A nanobody against ribosomal protein bS16

The target is bS16, a protein of the small ribosomal subunit, from an Elusimicrobiota bacterium. Its binding site lies mainly on strands, with neighbouring loop and helix residues at the margins.

Target sequence: MAVIIRLQRVGKKNRPMFRIVAIEKSAAAKGKPIEILGIYDPIKKIGQLNFEKYESWIKNGAMVSDTMKSLYKRLLKNKNVEKEIISAISPSSLSNTNPSHTNNKEEVK

Starting nanobody: QVQLVESGGGVVQTGDSLMLSCTVSGHTDEYYNTGWFRQTPRKQREFVAAIGKFSGSTIYGNSVKGRFTVSRDNAKNMVYLRMNSLKPEDTAVYFCAVGDALERRLRPPEEYDYWGQGTQVTVSS

A model of the two together, with the target as the first chain:
Amino acid sequence: MAVIIRLQRVGKKNRPMFRIVAIEKSAAAKGKPIEILGIYDPIKKIGQLNFEKYESWIKNGAMVSDTMKSLYKRLLKNKNVEKEIISAISPSSLSNTNPSHTNNKEEVK
Amino acid sequence: QVQLVESGGGVVQTGDSLMLSCTVSGHTDEYYNTGWFRQTPRKQREFVAAIGKFSGSTIYGNSVKGRFTVSRDNAKNMVYLRMNSLKPEDTAVYFCAVGDALERRLRPPEEYDYWGQGTQVTVSS
């Protein structure tokens, strides 16, 4: 019994979306997912992933499709950039940053 | 087809903590974010916080950063707002809402499709 993490197309005919799923490999075409781990918008190129569950499936021997491997790296990179920004911006830095960067455009008009 | 019910509101003193709950039921498969908003008699519905269904990523309004925490029960369809260090300015009706927007477009109330009825939080001096 083999589990794969892959993308599963959902959404409307003119608005595709993908679920990120853990699914039995033998049930790939129309199989019911074992677990839904996330969602991806291929047009806006944004998504959500439950990294904890994803990594747990990998530890338990799940395979990953090539497309999902690439998507995972992008989603992980975005998560790490957000963490680095938060770490570099302490609560006092956030207070310090807000007034100097954002108000110029709004008040000109 | 989606119902949201807030609970946990009440009257508290300045400096107190309070935790609100949002129960989401119905056809929730197409909604990826839960947001908290608040409204005062002065007016415009204010964004408070939001959390991603799968990622657990959080975003906070400027007036509540560092004091409020949004969280999600990984067992199911419950979202919480823990409010610490409450001030009289936090007095409002608090609403939870769900929407299908992804990422950083979570602040406008127009991105949310279903809303709860609201729960009153009153912070006395």

Residues are numbered sequentially along each chain, not by an antibody scheme. All structures and binding changes here come from computation rather than laboratory measurement. Every replacement is made in the nanobody, starting from the running best.

The first round tries Y32I in CDR1, where the tyrosine lies against the target's Met17 and Ile39 and makes a backbone hydrogen bond with its Gln48. Predicted binding is weaker. The variant finds no reliable placement, perhaps because a short, branched side chain cannot stand in for the broad ring.

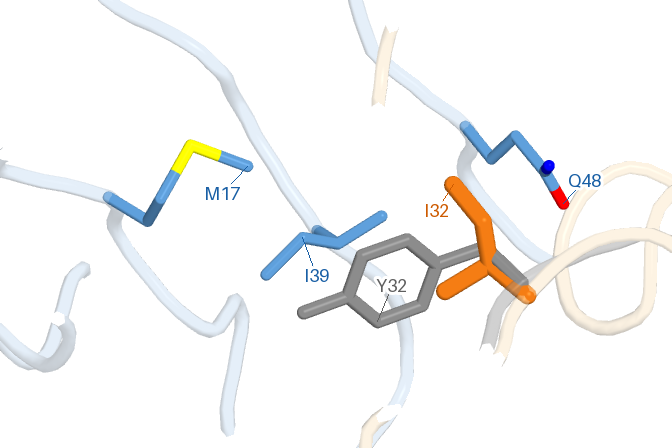
Y32I laid onto the earlier pose near Met17, Ile39 and Gln48, with the old side chain gray, the new one orange and target residues blue. Dashes in these pictures mark polar contacts in a single prediction; some don't hold up in repeat predictions, and the text doesn't count them.

Round two makes E103D in CDR3, shortening a glutamate that rests on the target's Ile46. It comes out ahead in the prediction and becomes the running best. The aspartate only grazes Ile46, and the nanobody shifts so that its Ser57 hydrogen-bonds to the target's Glu82. The shorter acid may allow a better overall seating.

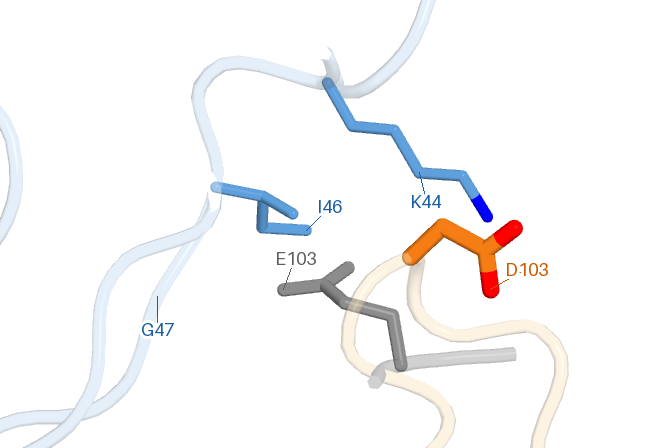
E103D beside the target's Lys44, Ile46 and Gly47.

Round three pairs G99I, at a CDR3 glycine with no steady contact, with D103E, at the aspartate grazing Ile46. The pair is predicted to be harmful. Ile99 makes no lasting contact, while Glu103 regains Ile46 and forms a salt bridge with the target's Lys44. However, the nanobody's Arg107 approaches that same lysine and the Ser57 bond disappears, which may outweigh the gain.

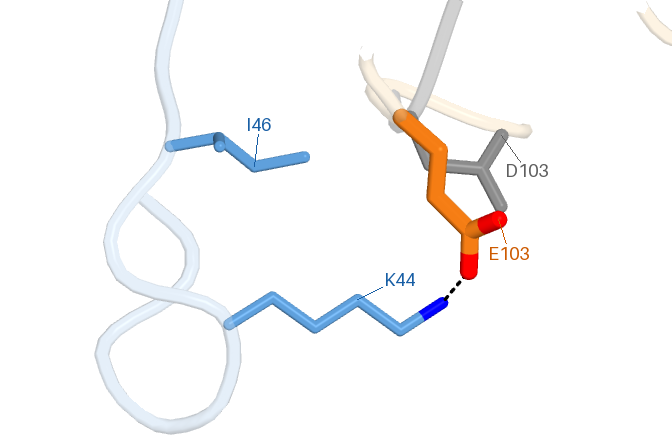
D103E with the target's Lys44 and Ile46.

Round four combines K53H and S55R in CDR2. Both original residues make backbone hydrogen bonds with the target's Gln48, and the serine also sits against it. This variant falls behind in the prediction. Those contacts survive, and Arg55 reaches the target's Phe51, Lys79 and Glu82, forming a salt bridge with the last, while Ser57 loses its bond there. The added contacts evidently do not compensate, though neither replacement can be singled out.

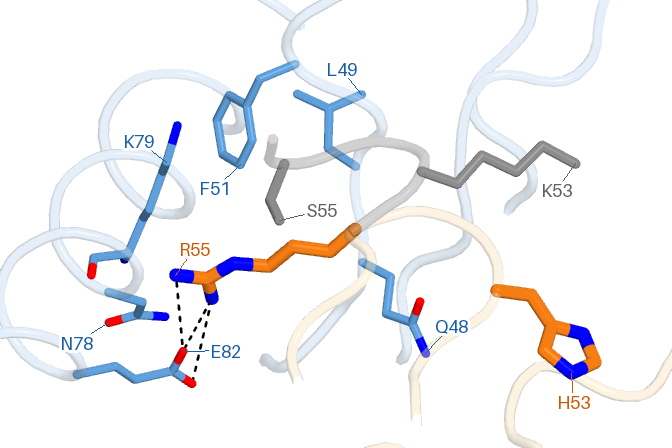
S55R and K53H with target residues including Gln48, Phe51, Lys79 and Glu82.

In round five, E30G in CDR1 and P108R in CDR3 replace residues that have no steady hold on the target. Predicted binding is stronger, and both are carried forward. Neither new residue makes a steady contact either. The pose moves, dropping the Ser57 bond and bringing the nanobody's Arg105 near the like-charged target Lys44. These contacts do not explain the gain; altered loop flexibility or overall charge might.

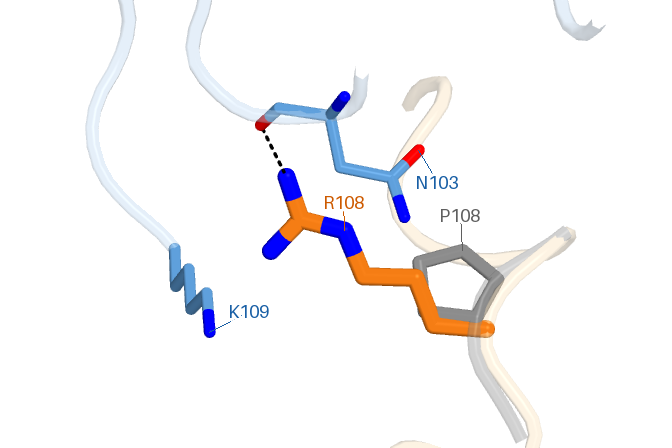
P108R near the target's Asn103 and Lys109, with the old binder laid onto the new pose.

Round six brings S57D in CDR2 and D100P in CDR3, at positions then lacking steady contacts. Together they are predicted to be helpful and join the running best. Asp57 forms a salt bridge with the target's helical Lys79, while the nanobody's Asn33 gives up a hydrogen bond to the target's Gln48. Pro100 stays clear of the target but may stiffen its loop. The charge pair is a plausible cause, although the replacements are not tested separately.

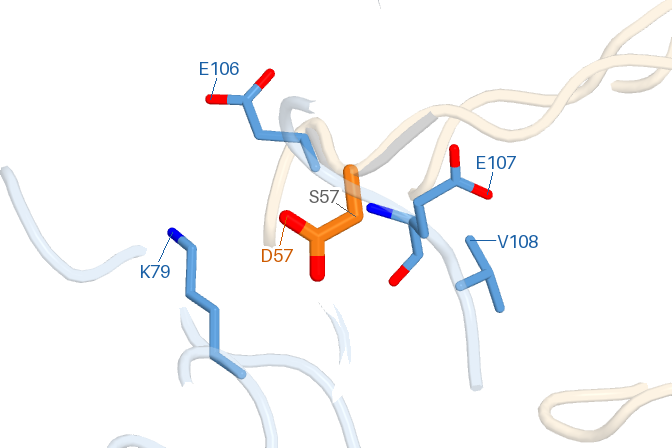
S57D near the target's Lys79, Glu106, Glu107 and Val108, with the old binder laid onto the new pose.

Round seven tests N33D in CDR1 with G52L in CDR2, where both original residues just brush the target's Gln48. The result is weaker predicted binding. Asp33 hydrogen-bonds to Gln48, and Leu52 leans on it and on the target's Lys83. In the shifted pose the nanobody's Tyr31 reaches the target's Ile36 and Ile39, but Tyr32 loses its hold on Ile39 and Gln48. The new contacts seem to displace more useful ones.

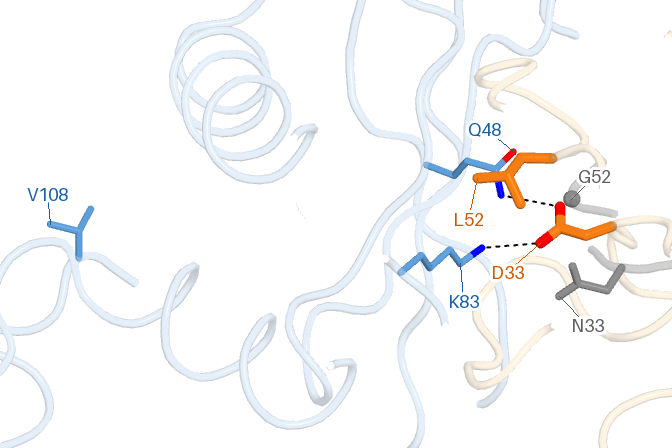
G52L and N33D with the target's Gln48, Lys83 and Val108.

Round eight takes G52L alone, replacing the glycine at the edge of Gln48. It comes out behind in the prediction. Leucine presses against Gln48, and the nanobody's Ser55 and Leu102 both lose that residue, although its Arg104 gains a salt bridge with the target's Glu82. Bulk here probably crowds the neighbours away from the glutamine.

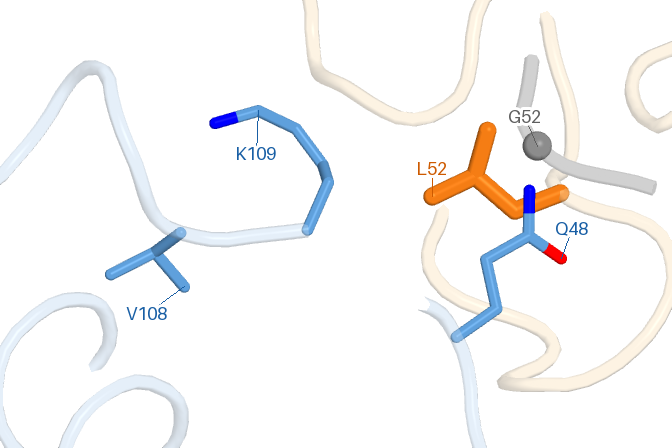
G52L beside the target's Gln48, Val108 and Lys109.

Round nine isolates N33D, putting a charge on the asparagine that skims Gln48. This too is predicted to be harmful. Asp33 has no steady partner, and a salt bridge that the running best makes between its Asp103 and the target's Lys44 is lost. An acid here may disturb the seating of CDR3.

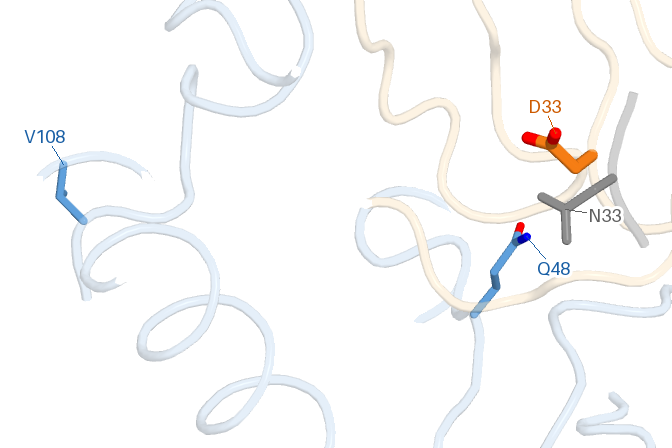
N33D with the target's Gln48 and Val108.

Round ten joins N33D, at that lightly touching asparagine, to K53L, at the lysine with a backbone bond to Gln48. Predicted binding is much weaker. Leu53 keeps the bond, while Asp33 is again unpartnered and the Lys44 bridge again breaks. The larger drop suggests that losing the lysine adds a cost in this background, which the contacts do not account for.

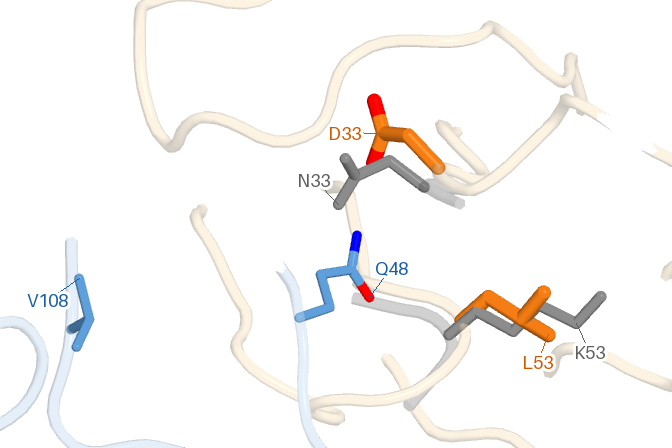
K53L and N33D near the target's Gln48 and Val108.

Round eleven makes T58G in CDR2, at a threonine with no steady target contact. The variant lands far behind in the prediction. Gly58 makes none either, but Ser55 lets go of the target's Gln48 as Asn33 bonds to it. Threonine favors extended backbone, so it may brace CDR2 in a way that flexible glycine cannot.

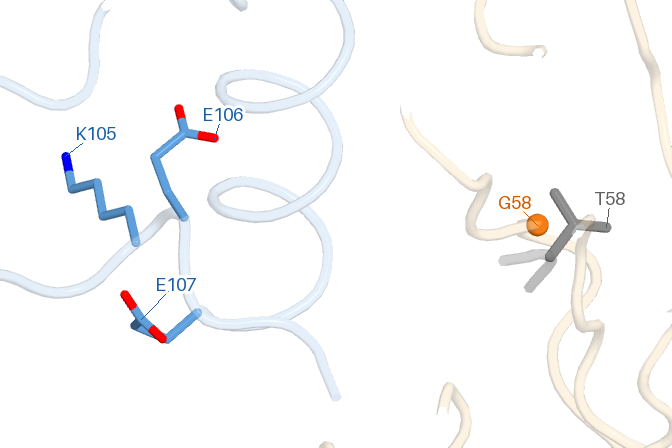
T58G near the target's Lys105, Glu106 and Glu107.

Round twelve tries F54W in CDR2. The phenylalanine covers the target's Ile36, Leu37, Gly38, Ile39 and Gln48, and makes a backbone hydrogen bond with the glutamine. Predicted binding weakens. Tryptophan keeps all these contacts, and the nanobody shifts enough for Tyr32 to regain the target's Met17. The larger ring may fit this largely nonpolar patch less snugly.

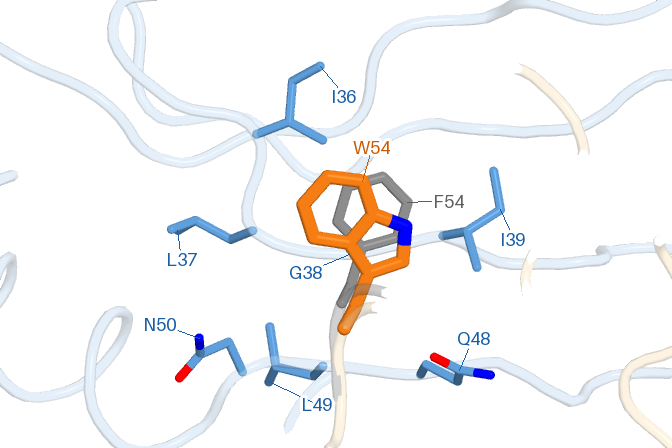
F54W against the target's Ile36 to Ile39 and Gln48 to Asn50.

Round thirteen applies F54M and D57Y, changing the ring on that patch and the acid paired with the target's Lys79. The combination is predicted to be very harmful. Met54 retains only Gly38 and the backbone bond, while Tyr57 rests on the target's Glu82 with no salt bridge. Lost nonpolar coverage and lost charge pairing could both contribute.

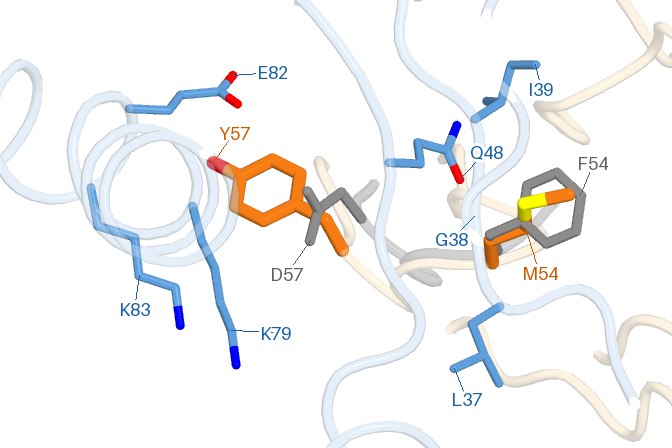
F54M and D57Y with target residues including Gly38, Gln48, Lys79 and Glu82.

In round fourteen, F54S replaces the same ring and R105Y replaces the CDR3 arginine close to the target's Lys44. Predicted binding is far weaker. No dependable pose emerges. Serine probably leaves the nonpolar patch uncovered, obscuring any benefit from removing the like charge.

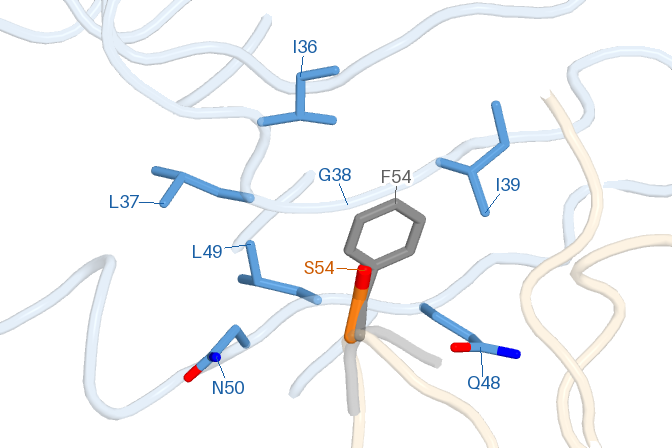
F54S laid onto the earlier pose by the target's Ile36 to Ile39 and Gln48 to Asn50.

Round fifteen combines Y32F and F54T, at rings that both touch the target's Ile39 and have backbone bonds with its Gln48. The pair comes out far behind in the prediction. Again the nanobody cannot be placed with confidence. Losing the ring at 54 is the likelier cause, though the missing tyrosine hydroxyl may also matter.

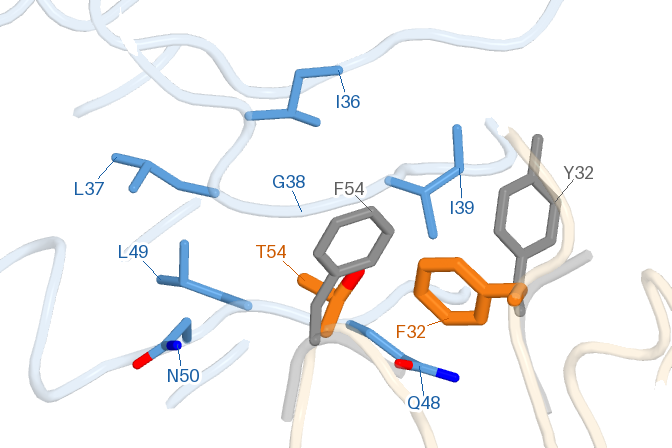
F54T and Y32F laid onto the earlier pose, with target residues including Ile36, Ile39 and Gln48.

Round sixteen makes Y32T, at the tyrosine engaging Ile39 and Gln48. It is predicted to be strongly harmful. Threonine keeps both contacts in a shifted pose, so lost partners are not the explanation. As with isoleucine, a small branched side chain may supply too little surface.

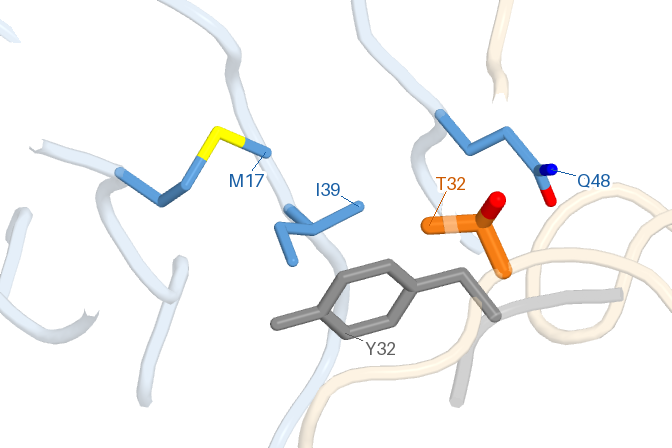
Y32T beside the target's Met17, Ile39 and Gln48.

The overall best is the design from round six, carrying E30G, S57D, D100P, E103D and P108R. Its interface is modelled with confidence, and its predicted binding is far stronger than that of the start.

Final nanobody: QVQLVESGGGVVQTGDSLMLSCTVSGHTDGYYNTGWFRQTPRKQREFVAAIGKFSGDTIYGNSVKGRFTVSRDNAKNMVYLRMNSLKPEDTAVYFCAVGPALDRRLRRPEEYDYWGQGTQVTVSS

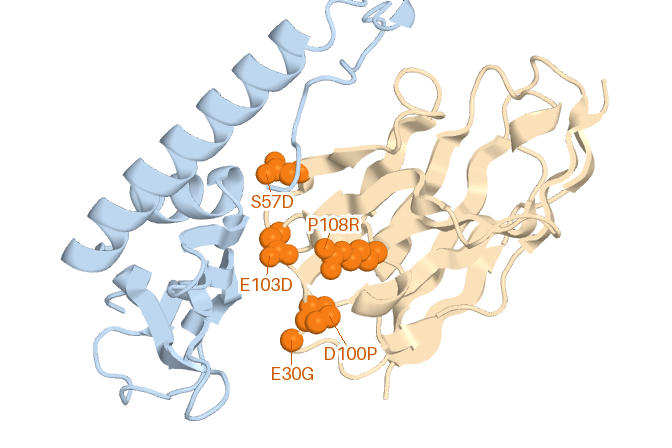
The final complex, with the target pale blue, the nanobody pale orange and the side chains that differ from the start as orange spheres.

For this target, the predictions favor a nonpolar core with charge pairs at its edges. The nanobody's Phe54 covers the target's strand from Ile36 to Ile39, Tyr32 adds a ring against Ile39, and Leu102 lies on Ile39, Ile46 and Gln48. The target's Gln48 is the hub for backbone hydrogen bonds with nanobody residues 32, 53, 54 and 55. At the rim, short acids at 57 and 103 meet the target's Lys79 and Lys44. Gly30, Pro100 and Arg108 belong to the favored design, but their separate contributions are unknown.

The predictions disfavor small branched residues at 32, tryptophan at 54, bulk at 52, an acid at 33 and glycine at 58. Non-aromatic residues at 54 and substitutes for Lys53 also fare poorly, though only alongside other replacements. Above all, they favor keeping the loops seated around the target's Gln48 over adding contacts that disturb them.